Scientist: A lone tryptophan stands out at this site, on a helix of the target, a CENP-V/GFA domain-containing protein from Sulfitobacter.

The target reads: MTDLPFSCRCGQVKGTLHDARPDTGTHVRCFCSSCRAAMIHTGDPDPGDQGVTLFQTTPDKISFQHGQDRLAVFSFGPKNILRWQASCCNAALFTTLRDPKIPLAALLTRRMADAAAVGPVKAQAFVPQPDGTRQHQGRMALFGSVLWRGLIARLTGRWKNTPFFDIKTRMPTAPVKVLPQEIRRNLIG

My 65-residue starting minibinder reads: RRELIIILLALAIDFVEDVKDEMKEFFNDDDGDDGDDDDGDEFREMADEFEDFKNELRYLLEKLR

Colleague: That is target W148, which the binder approaches with two helices. All structures and outcomes here are computed, and none is confirmed by experiment.

Scientist: Binder E45, in helix 2, grazes target R134. Can I order E45→K without worrying about losing binding?

Colleague: Yes, predicted binding holds steady. Lysine finds no lasting partner, suggesting the original contact matters little. The starting design remains the current lead.

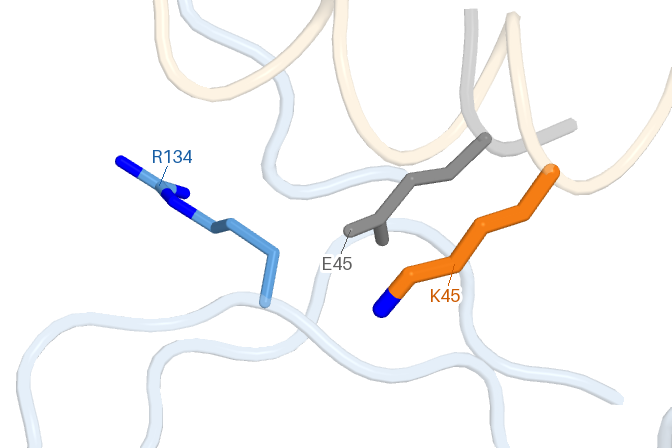
E45→K near target R134, with old side chains gray, new ones orange and target residues blue. Here and below, any dashes link polar atoms that lie close in one sampled model; the text counts only contacts that most of the models share.

Scientist: In helix 2, M46 rests against target F126, H136 and F143, while loop residue R65 has no regular partner. Does M46→E/R65→Q cost us anything?

Colleague: Yes, predicted binding drops, and the mutant cannot be placed reliably. A charge among aromatic rings is the likelier cause, though neither edit is isolated.

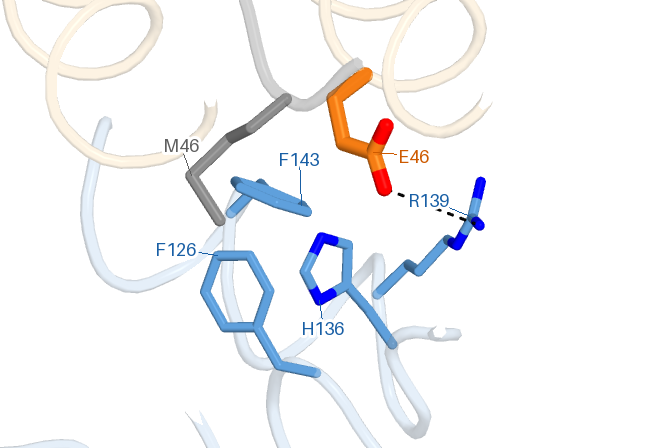
M46→E with target F126, H136, R139 and F143.

Scientist: In helix 1, L11 contacts target L155 and A12 brushes L151. True or false: with L11→M/A12→R, the binder falls behind the current lead.

Colleague: True, it should bind less well. Its placement is uncertain, but arginine may suit those leucines poorly.

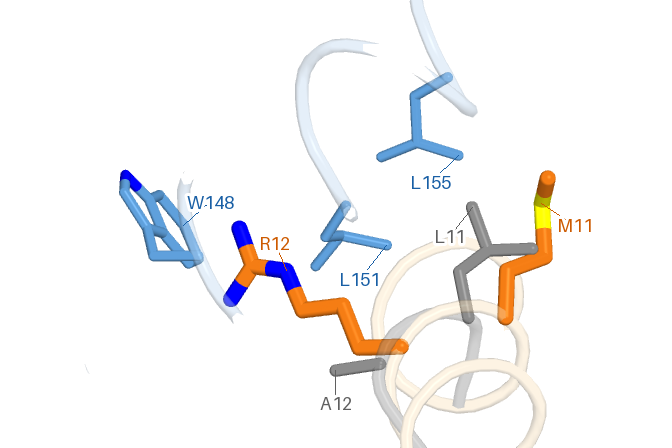
L11→M/A12→R with target W148, L151 and L155.

Scientist: F15, in helix 1, nestles among target I102, P103, L147, G150, L151 and R154. D39, in helix 2, skims target C32, S33 and R184. F15→V/D39→E: good idea or bad?

Colleague: Bad, as modelled: binding drops, with no dependable arrangement. Valine probably underfills the ring's pocket, although D39→E could contribute.

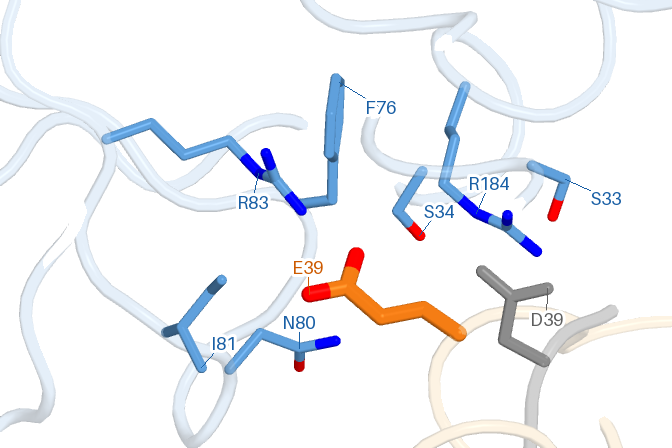
D39→E with target S33, N80 and R184 among its neighbors.

Scientist: Take A12 by target L151 again, and F15 in that pocket. Is A12→F/F15→E neutral?

Colleague: No, it's predicted to be detrimental, and the docking is unclear. Burying glutamate is probably costly, so we can't judge phenylalanine at 12 separately.

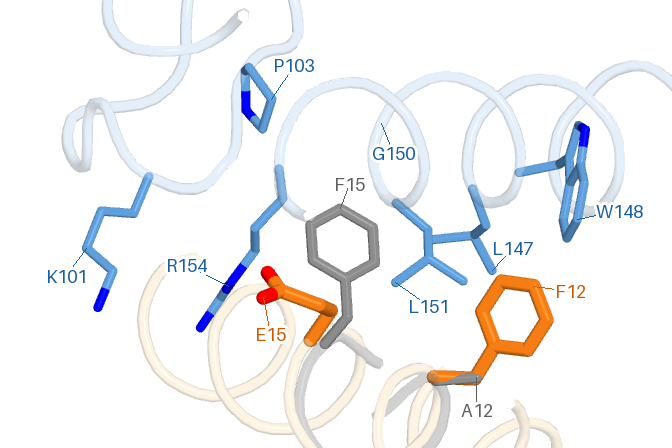
A12→F/F15→E laid onto the earlier design's pose, near target P103, L147, W148, L151 and R154.

Scientist: A12 only just reaches target L151. Can I order A12→L without risking binding?

Colleague: Yes, predicted binding improves greatly. Leucine meets target L147, W148 and L151, apparently covering a greasy patch that alanine is too short to fill. Binder V16, D29 and F43 also gain contacts. This becomes the current lead.

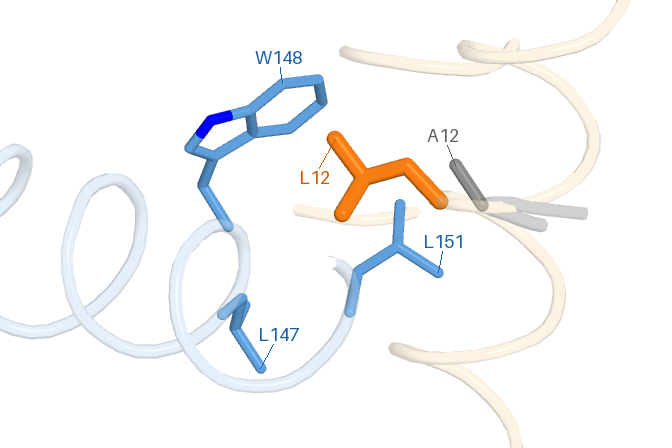
A12→L with target L147, W148 and L151.

Scientist: E22, in helix 1, contacts target L97, R98 and I102, hydrogen-bonding to the backbone of R98 and of acidic D99. D39 now forms a salt bridge with target R184. Does E22→Q/D39→A cost us anything?

Colleague: No, it gains predicted binding, and both edits carry forward. Q22 keeps both backbone bonds, and A39 still touches R184. Removing repulsion from D99 may outweigh the lost salt bridges at binder D39 and E25, but the credit can't be divided.

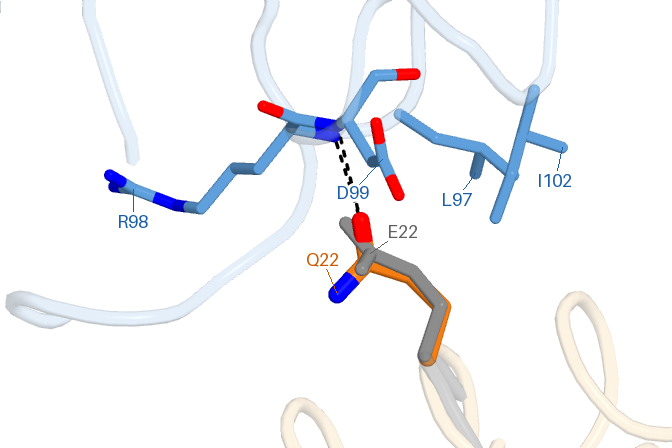
E22→Q with target L97, R98, D99 and I102.

Scientist: F15 fills its pocket, and neighboring V16 touches target L147. True or false: F15→V/V16→I binds less well than the current lead.

Colleague: True, far less well by prediction, with no trustworthy placement. Every mutant lacking F15 suffers, which implicates the ring, though each carries a second edit.

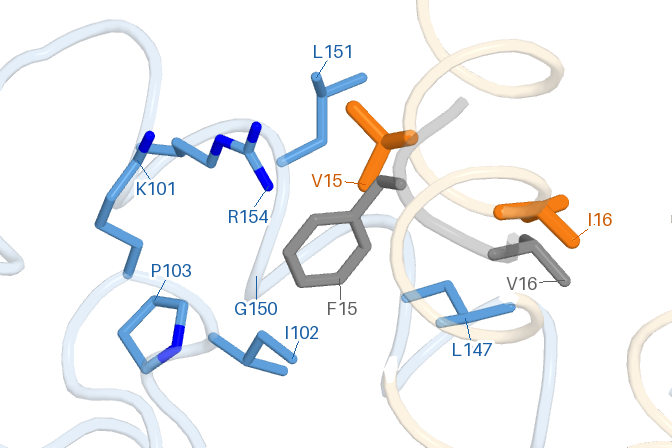
F15→V/V16→I with target I102, P103, L147, L151 and R154.

Scientist: D30, in helix 1, grazes target Q181, and F43, in helix 2, lies against N80 and I81. D30→E/F43→I: good idea or bad?

Colleague: Bad; expected binding drops. E30 has no stable partner, and I43 loses I81 and scarcely reaches N80. Isoleucine may lack the ring's reach.

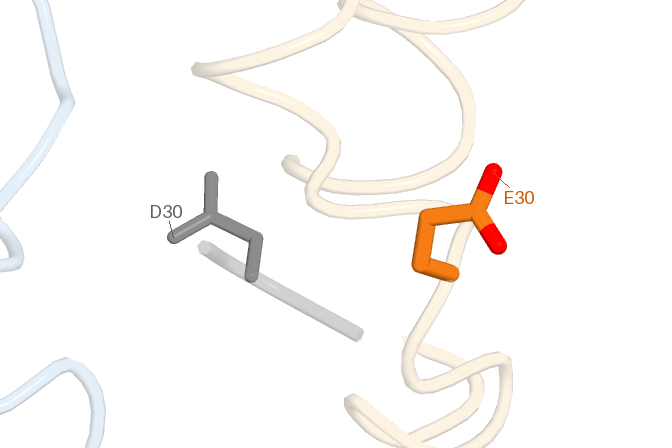
D30→E, with the old binder laid onto the new pose and no target residue close enough to draw.

Scientist: F50, in helix 2, sits against target F143 and L147. Is F50→E neutral?

Colleague: No, the predicted loss is large. Glutamate keeps F143 but loses L147, and binder E42 loses its salt bridge to target R134. This nonpolar surface probably offers a charge nothing to replace the water it sheds.

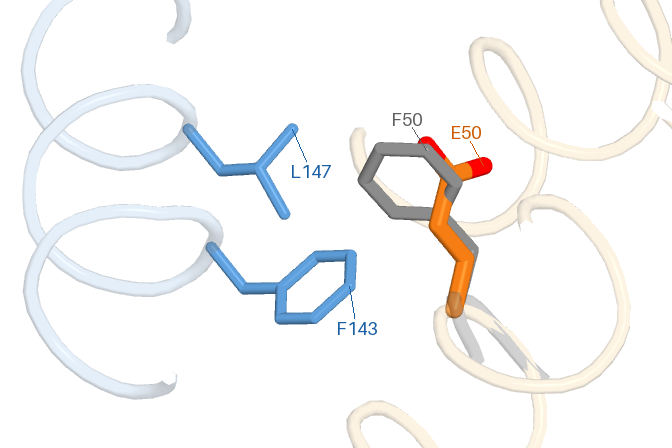
F50→E with target F143 and L147.

Scientist: F26, in helix 1, covers target K79, N80, I81 and L97, while D30 skims Q181. Can I order F26→A/D30→A without losing binding?

Colleague: Yes, predicted binding holds, so the current lead stays. A26 retains only N80, and A30 still skims Q181. Binder E25 regains a salt bridge with target K79, perhaps compensating.

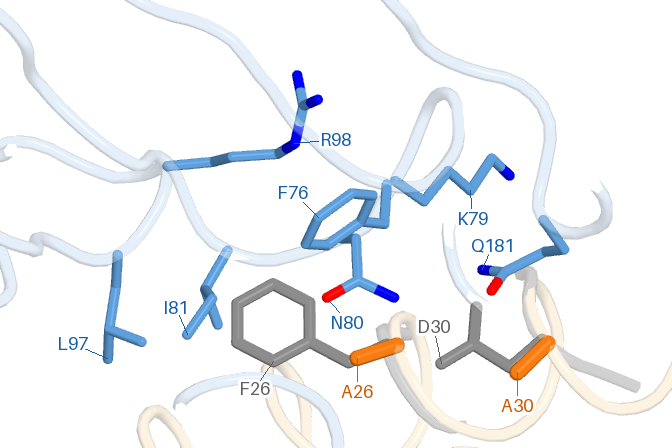
F26→A/D30→A with target K79, N80, I81, L97 and Q181.

Scientist: L11 now contacts target L151 and L155, while E45 touches F126 and hydrogen-bonds to H136. Does L11→E/E45→D cost us anything?

Colleague: Yes, predicted binding weakens. E11 hardly reaches the leucines, D45 loses its partners, and binder L12 slips off W148. Charge on the greasy patch and a shortened acid could both contribute.

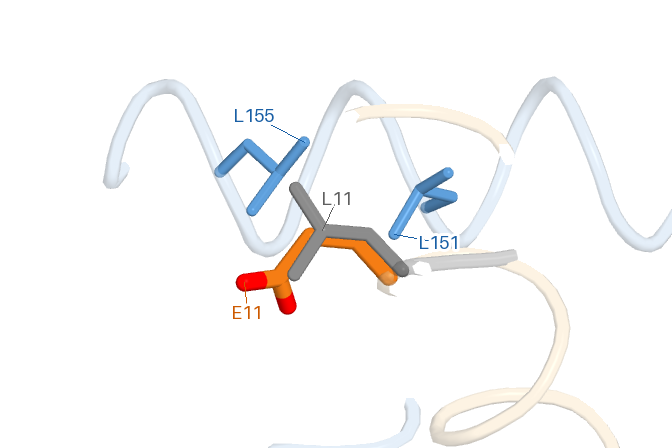
L11→E with target L151 and L155.

Scientist: F43 leans on target N80 and I81. True or false: with F43→Y, the binder falls behind.

Colleague: False; it should bind about as well. Tyrosine adds a hydrogen bond to N80 but loses I81, plausibly an even trade. We keep F43.

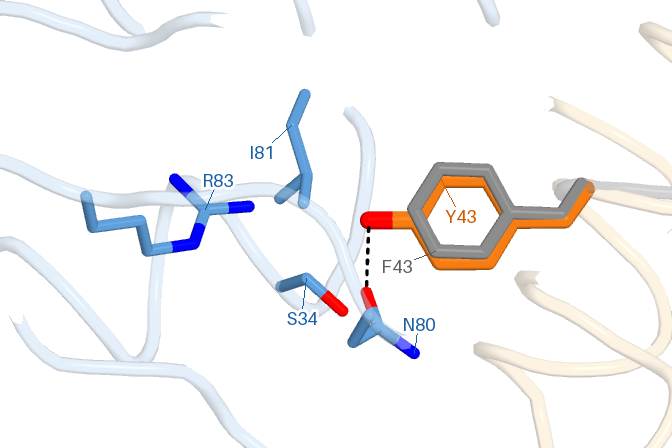
F43→Y with target S34, N80, I81 and R83.

Scientist: Binder D33, in the loop, forms a salt bridge with target R185. D33→A: good idea or bad?

Colleague: Neither; modelled binding holds steady. The bridge disappears, but exposed pairs on flexible loops often contribute little. The current lead is unchanged.

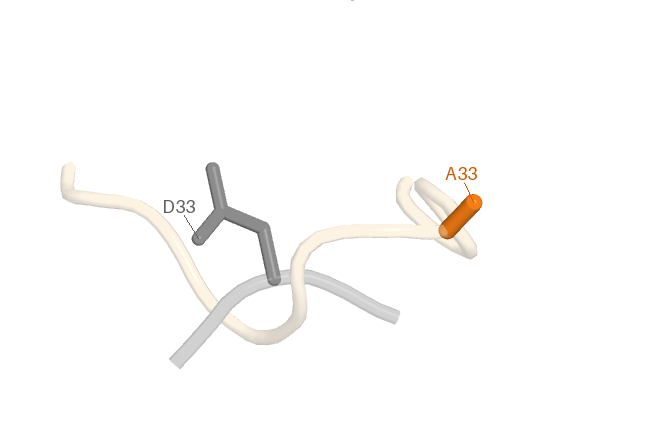
D33→A, with the old binder laid onto the new pose and no target residue near enough to show.

Scientist: D30 brushes target Q181, and F50 meets F143 and L147. Is D30→A/F50→Y neutral?

Colleague: No, it's predicted to be beneficial, and both edits stay. Y50 preserves the ring's contacts, A30 lightly touches target N80, Q181, R184 and R185, and binder D29 gains hydrogen bonds to N80 and Q181. Those may help, but the contacts don't reveal which edit is responsible.

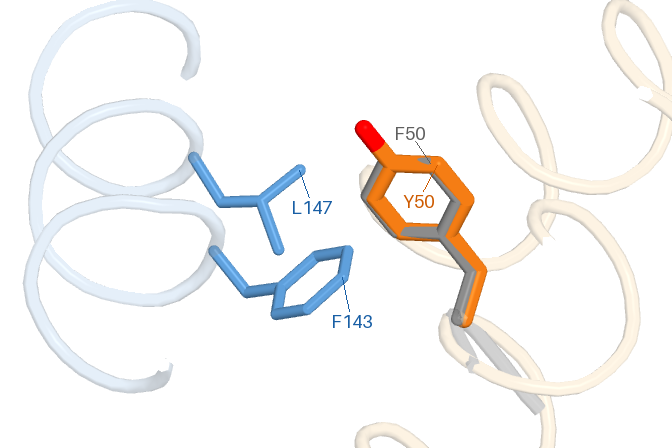
F50→Y with target F143 and L147.

Scientist: Which design comes out best?

Colleague: That one, carrying A12→L/E22→Q/D30→A/D39→A/F50→Y. It is predicted to bind far better than the start, with a confidently modelled interface.

Its sequence is: RRELIIILLALLIDFVEDVKDQMKEFFNDADGDDGDDDAGDEFREMADEYEDFKNELRYLLEKLR

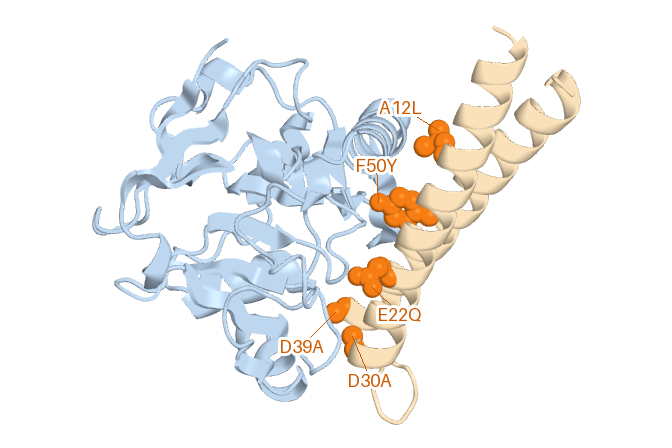
The final complex, with the target pale blue, the binder pale orange and side chains that differ from the start as orange spheres.

Scientist: So what does this target want?

Colleague: The predictions favor nonpolar cover for its helical face from F143 to L155. That means leucine at binder 12 against W148 and an aromatic ring at 50, the clearest single-edit lessons. Paired edits also support F15 in its pocket, L11 and M46.

Around that core, they favor a ring at 43 and, as parts of pairs, glutamine at 22 near target D99 and alanines at 30 and 39. Binder D33 appears dispensable, and F26 can go, at least alongside D30→A. Avoid charge at 50, and probably at 11, 12, 15 and 46, and avoid shrinking F15.